The target was a BTB domain-containing protein from Neoptera.

Target sequence: MLAISKTMDTGDDHFSLKWNNFRSSLTEGFHDFLQEEMMVDVTLAAEGKFLQAHKLVLSVCSPYFKNLFNVNPCKHPIVILKDVSHNELSYVLQFMYKGEVGVKHEELPSFLKLADTLKLKGLAGVKVEVSYIQNFSYFWWNMQNTHINFHLFSE

Starting binder sequence: NDLEGLTPEEGEELYEEVKEKAIKILKLFKKYTQEPYDLELAIVQDGDIWNLFLRAYDDNGEVKYELIVIGEEVLDALEELYDVIEQLIEEQEQ

Computed backbone of the complex, before any changes:
Amino acid sequence: MLAISKTMDTGDDHFSLKWNNFRSSLTEGFHDFLQEEMMVDVTLAAEGKFLQAHKLVLSVCSPYFKNLFNVNPCKHPIVILKDVSHNELSYVLQFMYKGEVGVKHEELPSFLKLADTLKLKGLAGVKVEVSYIQNFSYFWWNMQNTHINFHLFSE
Amino acid sequence: NDLEGLTPEEGEELYEEVKEKAIKILKLFKKYTQEPYDLELAIVQDGDIWNLFLRAYDDNGEVKYELIVIGEEVLDALEELYDVIEQLIEEQEQ
Repeated sequence: MLAISKTMDTGDDHFSLKWNNFRSSLTEGFHDFLQEEMMVDVTLAAEGKFLQAHKLVLSVCSPYFKNLFNVNPCKHPIVILKDVSHNELSYVLQFMYKGEVGVKHEELPSFLKLADTLKLKGLAGVKVEVSYIQNFSYFWWNMQNTHINFHLFSE
Repeated sequence: NDLEGLTPEEGEELYEEVKEKAIKILKLFKKYTQEPYDLELAIVQDGDIWNLFLRAYDDNGEVKYELIVIGEEVLDALEELYDVIEQLIEEQEQ
């Protein structure tokens, strides 16, 4: 429900119009779009199960996703999270969209590991600056920051 | 870091297995895309995390499909990528 209030500034003849609960209303709306799968533009996969989400929300909440999508021109990428359970992924989405999540005690260490991998804001460890990744040959294979490309050209 | 502690011979064996899996992935992805796209699999290590980027490019150089795998071990990440492509193909055939 929107509320409009009249507020007079003593210095100017102005009316102040305020949307009460603006922030909570907006975040509830984002969560509703997640639940209804409206305007989704990324698919997340864990344990062979797919969840739909919004690049904008993921990028705002996670510098890791922000970087992933900024170098990716694809309209609807699929992001596959190896060794991540469906529950852990669901916890991450709830945290991003709601700002809070309840996590079972036995699942907390793995959830926090995932949160660190994704650099989730609000659960911050140290922010790590994204380094420029250099191309490598096989000779670099036994060094850090390996980068290998394979191509299959169209027939 | 699954590259750590490997002898040169072990590194070569790992690379050949990565290459073998990459070729299989690209051929399977070609079946999924059904169009004559140029396909790329980029295998990128960022610290202890591997990012695999599988892309299909159209005639204009735009990315039409992209699958991204995030994993701690390169061979496991490649296997997961293969499995997801198989799942996507099965969903197309229904």

Every structure and binding outcome described here came from prediction, and none was measured.

The first mutant was E40H/V84A. Binder E40, on the first strand, lay against target H151, and binder V84, on the second helix, rested on target I80. The starting sequence, which served as the working design, was predicted to be by far the better binder, and the mutant could not be placed reliably on the target. Alanine may have left a hollow beside target I80, or histidine may have been a poor neighbour for H151, but the two effects could not be separated.

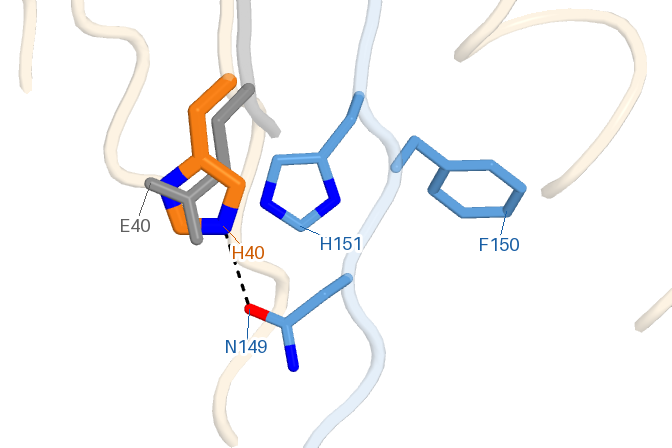
The E40H site with target N149, F150 and H151, coloured as in all the close-ups with the old side chain gray, the new one orange and target residues blue. The close-ups each come from a single predicted structure, whose polar contacts are dashed; the text follows the consensus of the predictions, so the two can differ.

In A42S/I68H, binder A42 had only grazed target H147, I148 and N149. Binder I68, on the third strand, had packed against target L68 and V79 while its backbone hydrogen-bonded to target I78 and I80. The mutant showed a large loss in predicted affinity, and no dependable bound structure emerged. A polar imidazole among aliphatic side chains seemed the likelier cause, although the serine was not tested alone.

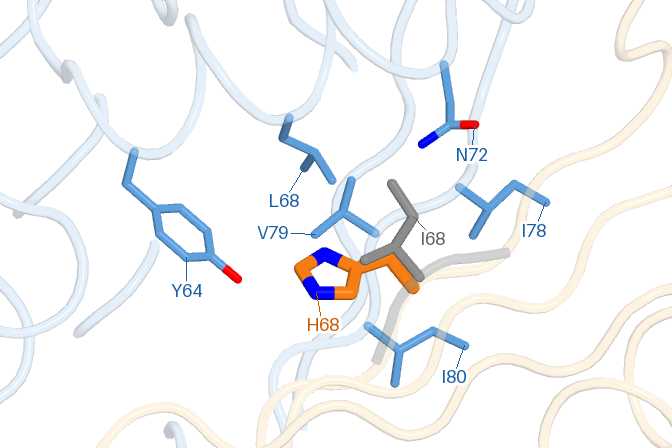
The I68H site with target Y64, L68, N72, I78, V79 and I80.

E66Q/I70R altered two other residues of the third strand. Binder E66 had hydrogen-bonded to target N72, packed on N72 and C74, and paired its backbone with I78. Binder I70 had nestled against target Y64, V79 and L81, with backbone bonds to I80 and K82. For predicted binding, the pair was detrimental, and the mutant's position on the target was uncertain. Glutamine is close to glutamate in shape, so suspicion fell mainly on the arginine, which brought a charge to a hydrophobic patch.

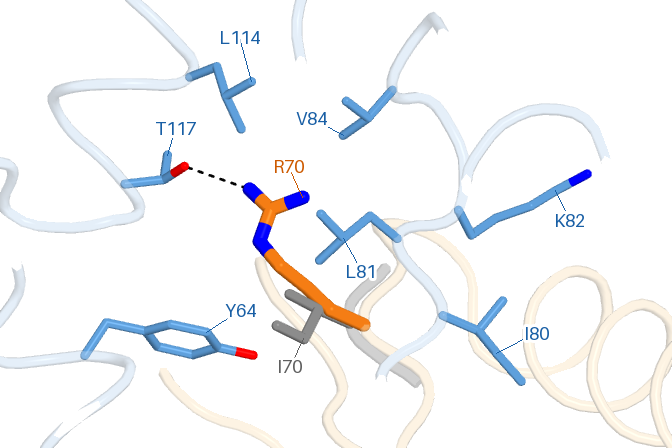
The I70R site with target Y64, I80, L81, K82, V84, L114 and T117.

Q87M replaced a residue of the binder's second helix that had hydrogen-bonded to the backbone of target G48. The mutation left predicted affinity about where it was. Methionine gave up that bond and packed on target F50 instead, while contacts around target N72, P73 and P77 rearranged. A polar contact had apparently been traded for a nonpolar one of similar worth, and glutamine was retained.

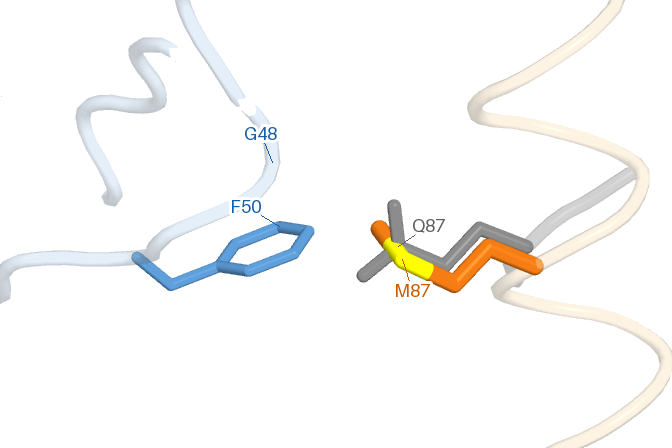
The Q87M site with target G48 and F50.

K19I changed a lysine on the binder's first helix that leaned on target F150. For this mutant, the computed strength of binding shrank. Isoleucine still packed on F150, and binder E66 gained a contact with target P77, so the contacts did not account for the loss. A long, flexible side chain with a charged tip may have suited this helical position better than a short, branched one.

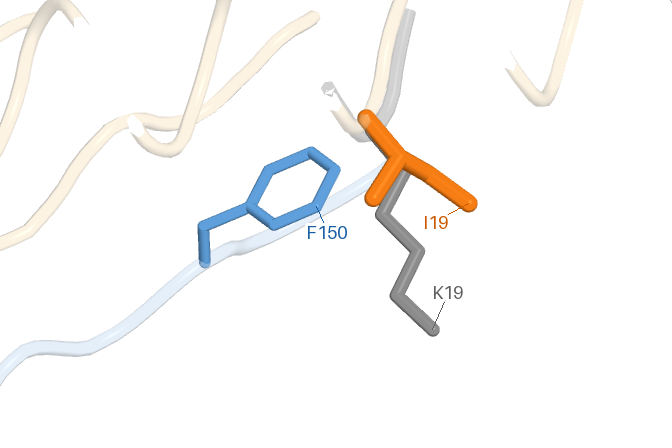
The K19I site with target F150.

P36I/I49K combined a change at binder P36, a loop residue that only brushed target S154, with one at binder I49, which packed from the second strand onto target T117. Its predicted effect was to reduce binding. I36 remained as marginal as the proline, K49 scarcely reached T117, and binder I70 lost its contact with target V79. A charge in place of a nonpolar packing residue was a plausible cause, though the loop mutation could have contributed.

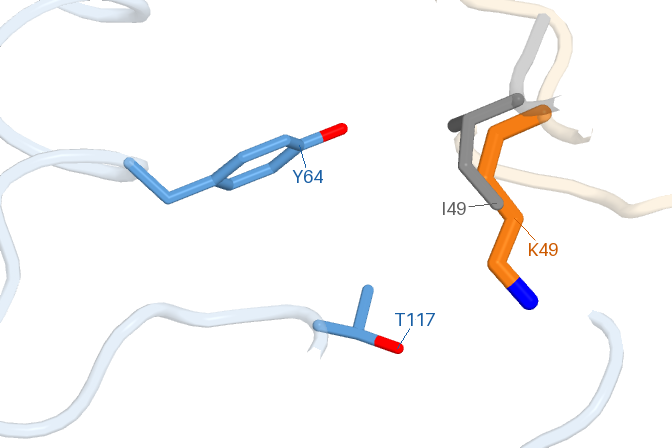
The I49K site with target Y64 and T117.

E66D shortened by one methylene the binder glutamate that met target N72 and C74 and paired with the backbone of I78. The working design was predicted to remain the better binder. Aspartate preserved all those interactions, but further along the strand binder L67 no longer packed on target I80, nor binder I70 on target V79. Aspartate is a poor strand former, and its shorter reach may also have strained the pairing.

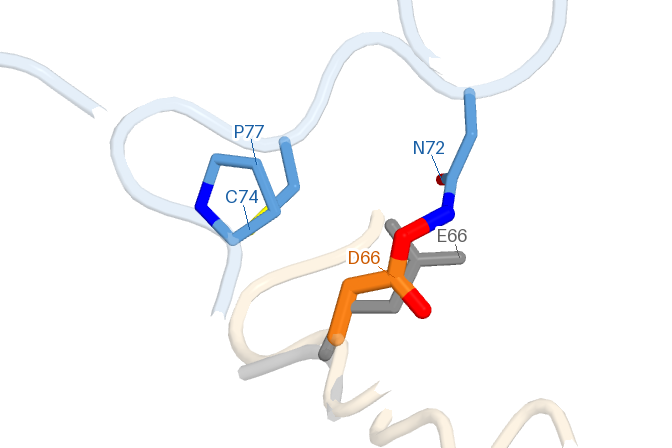
The E66D site with target N72, C74 and P77.

V69N exchanged a third-strand valine of the binder, which packed on target I80, for asparagine. Modelled against the target, the mutant suffered a large loss in affinity and settled into no reliable arrangement. Because the mutation stood alone, it showed that this position was sensitive. Valine both favours strand geometry and offers a nonpolar surface to target I80, and asparagine presumably failed on one or both counts.

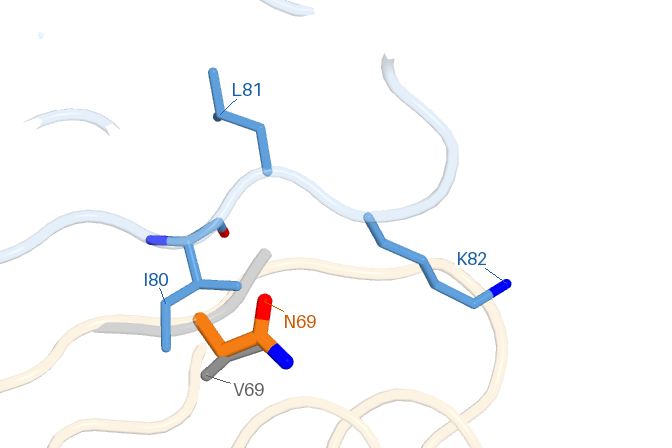
The V69N site with target I80, L81 and K82.

Q45L/E66Q paired the earlier glutamine substitution with a change on the first strand. Binder Q45 had packed on target N145 and T146 and made a backbone bond to T146, while binder E66 had engaged target N72, C74 and I78. The combination was beneficial for predicted binding and became the working design.

L45 kept only the backbone bond. Q66 hydrogen-bonded to the backbone of target N72 and still met C74 and I78. Elsewhere, binder F53 came to pack on target N72, binder R55 hydrogen-bonded to it, and binder E72 formed a hydrogen bond with target D83, although contacts with target P73, V79 and T146 were lost. Unlike glutamate, glutamine can donate a hydrogen bond to a backbone carbonyl, which may have improved the fit around target N72. Neither mutation could be credited alone, but the result strengthened the case against I70R in the earlier pair.

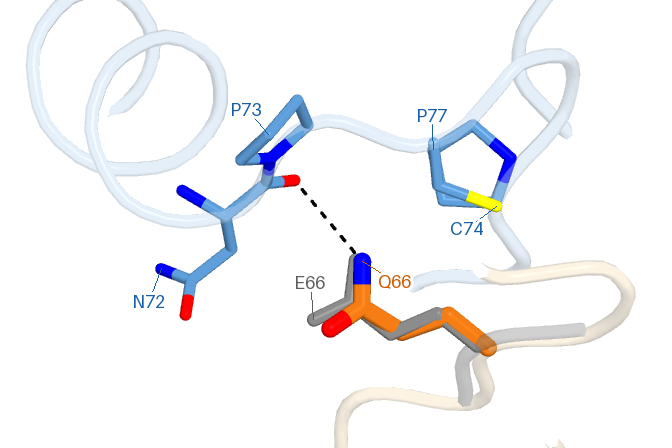
The E66Q site with target N72, P73, C74 and P77.

L26N/I70E made two hydrophobic binder residues polar. L26, on the first helix, had packed on target F150 and L152, and I70 had lain against target Y64 and L81 while pairing with I80 and K82. The mutations severely compromised predicted affinity, leaving no trustworthy model of the complex. Each probably deprived a nonpolar target surface of its partner. Both charges had now accompanied losses at binder position 70, though always alongside another mutation.

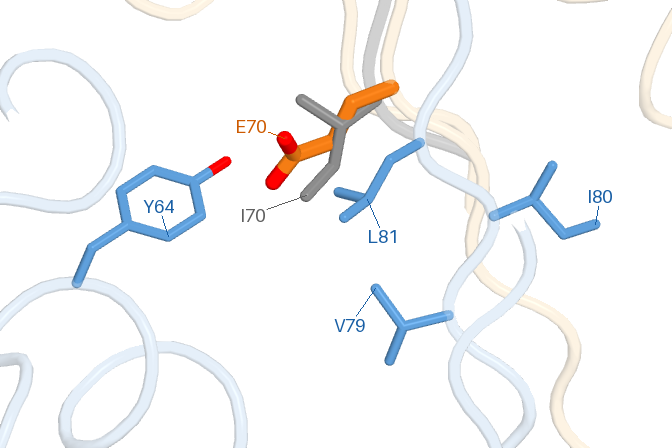
The I70E site, overlaid on the working design's bound position, with target Y64, V79, I80 and L81.

K27L replaced a lysine on the binder's first helix that made only glancing contact with target L152. Computed binding strength fell steeply, and the mutant's placement became unreliable. So faint a contact did not explain the result. An extra hydrophobic side chain might have disturbed the way the helix packed within the binder.

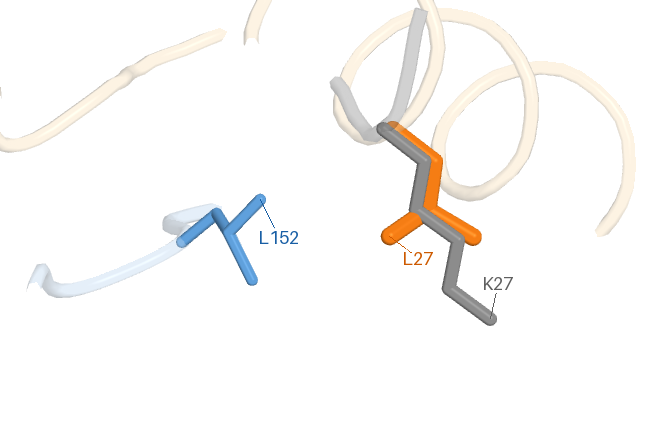
The K27L site with target L152.

E12R reversed a charge earlier in the same helix, where binder E12 had just skimmed target W140. It did essentially nothing to predicted binding. The arginine found no lasting contact with the target, suggesting that charge mattered little at this peripheral site, and the mutation was not kept.

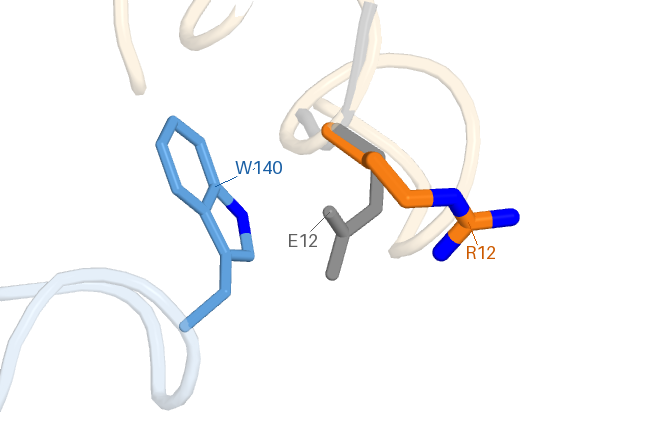
The E12R site with target W140.

E4F/P36W put aromatic residues in two binder loops. E4 had been in marginal contact with target Y132 and S137, and the backbone of P36 hydrogen-bonded to target S154 in the working design. The mutant was predicted to roughly match that design and was set aside. Neither ring engaged the target consistently, and the bond from position 36 disappeared without evident cost. Large nonpolar side chains apparently added nothing without a surface to settle on.

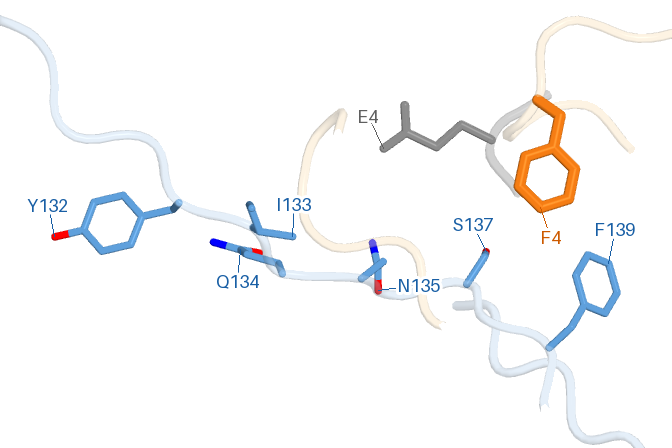
The E4F site with target Y132, I133, Q134, N135, S137 and F139.

In L45D/E91I, binder L45 had been held to target T146 only through its backbone, and binder E91, late in the second helix, had lain at the fringe of target F50. The mutant registered a gain in predicted affinity and became the working design. D45 kept the backbone bond and also packed on T146, while I91 remained barely in reach of F50. A small polar residue may have fitted the end of the strand better, or isoleucine may have suited the surroundings of target F50, but the modest contact changes did not decide between them.

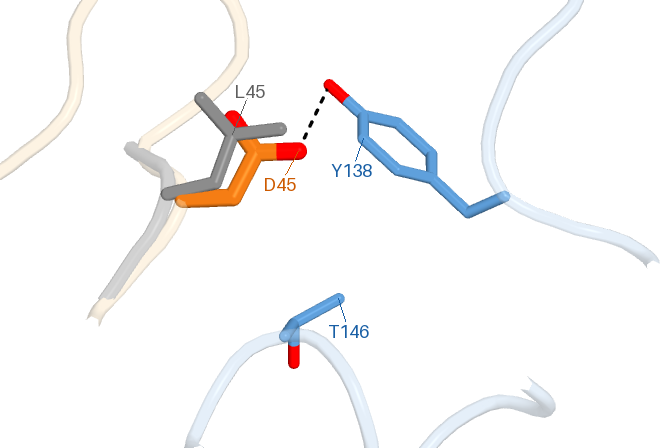
The L45D site with target Y138 and T146.

D46M changed the adjacent loop residue of the binder, an aspartate with no persistent target contact. As far as predicted binding went, it was beneficial, and it joined the working design. Methionine made no persistent contact either, so the interface offered no direct explanation. Removing a negative charge next to the newly introduced binder D45 may have eased local repulsion.

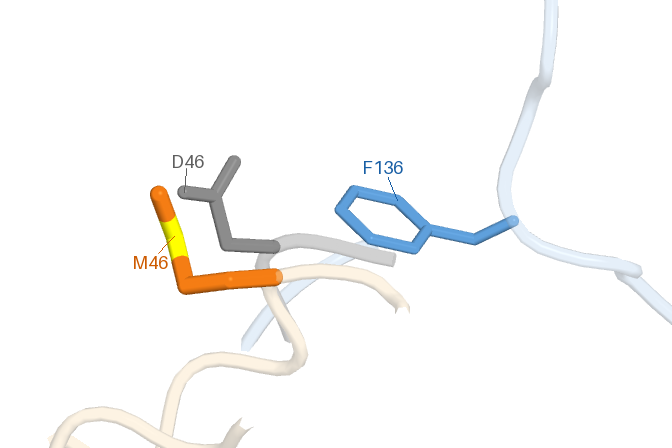
The D46M site with target F136.

L41W/F53Y enlarged two residues in the binder's sheet. L41 had paired its backbone with target F150, and F53 had packed on target L68 and N72. The mutations greatly weakened predicted affinity, and the binder shifted on the target. Y53 kept the contacts of the phenylalanine, whereas W41 packed on target I148 and F150 but lost the backbone pairing. On the first helix, binder Y15 left target I148, binder K19 and L26 left target F150, and new contacts formed with target W141 and M143. The bulky indole had probably displaced this target segment, although an effect of the tyrosine could not be excluded.

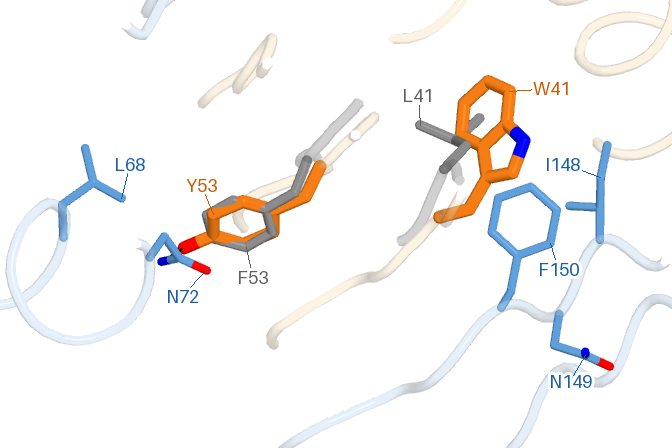
The L41W and F53Y sites, with the earlier binder overlaid on the mutant's bound position, and target L68, N72, I148, N149 and F150.

K19R/N51D altered the binder lysine resting on target F150 and the second-strand asparagine that hydrogen-bonded to target Y64. The computed strength of binding held about level, and the working design stood. R19 still packed on F150, and D51 still bonded to Y64. Arginine shares the length and charge that isoleucine had lacked, and aspartate, like asparagine, can accept a hydrogen bond from a tyrosine hydroxyl, which probably explained the tolerance.

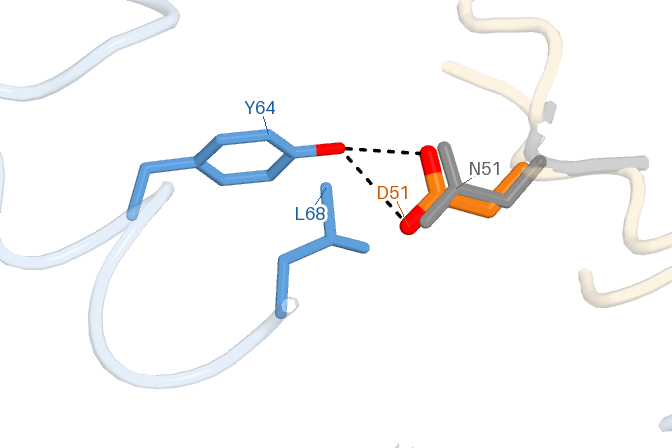
The N51D site with target Y64 and L68.

L41I/I49V made two aliphatic exchanges in the binder. L41 had formed its backbone pairing with target F150, and I49 had packed on target Y64 and T117. Predicted binding was essentially unchanged, and the mutant was not adopted. I41 preserved the pairing and added packing on F150, binder L26 picked up target H151, and the shorter V49 only grazed its former partners. Small gains and losses may have cancelled. Since valine loosened the contact with T117 much as lysine had, any harm from I49K probably involved more than lost packing.

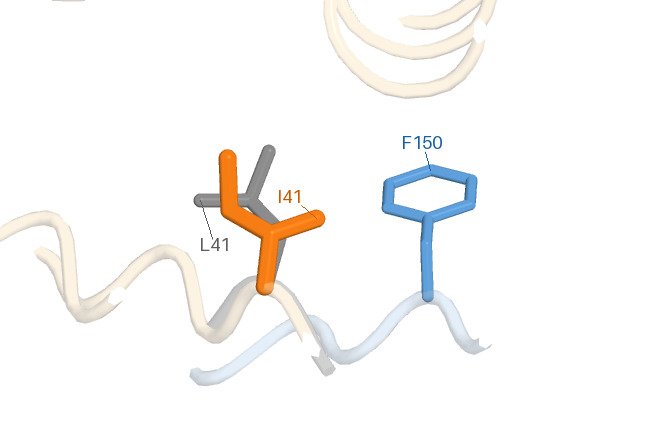
The L41I site with target F150.

The best design overall carried Q45D/D46M/E66Q/E91I. It was predicted to bind far better than the starting sequence, with a confidently modelled interface.

Final binder sequence: NDLEGLTPEEGEELYEEVKEKAIKILKLFKKYTQEPYDLELAIVDMGDIWNLFLRAYDDNGEVKYQLIVIGEEVLDALEELYDVIEQLIEIQEQ

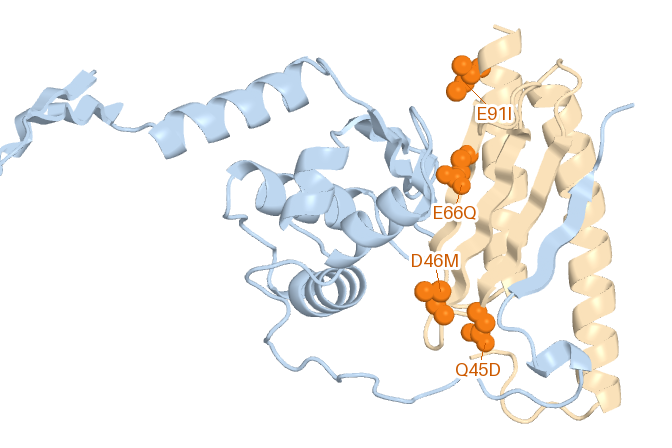
The whole final complex, with the target pale blue, the binder pale orange and the side chains that differ from the start as orange spheres.

The predictions favoured a binder that paired its backbone with two target strands: binder positions 39, 41, 43 and 45 along target T146 to L152, and binder positions 66, 68 and 70 along target I78 to K82. Along the latter, they favoured nonpolar, strand-forming side chains, with binder V69 against target I80 and, on the evidence of paired mutations, binder I68 and I70 against target Y64, L68, V79 and L81. Binder V84 and L88 covered target F50 and I80 between them, and binder L26 covered target F150 and L152. Position 41 accepted leucine or isoleucine, and position 49 isoleucine or valine.

Among the polar binder positions, the models favoured glutamine at 66 beside target N72, a hydrogen-bonding partner for target Y64 at 51, and lysine or arginine at 19 over target F150. Aspartate at 45, methionine at 46 and isoleucine at 91 belonged to the preferred combination, though only the methionine was tested alone. The predictions argued against polar or charged residues at the hydrophobic contacts, aspartate at 66, aliphatic replacements for binder K19 or K27, and bulk at 41 that could break the backbone pairing.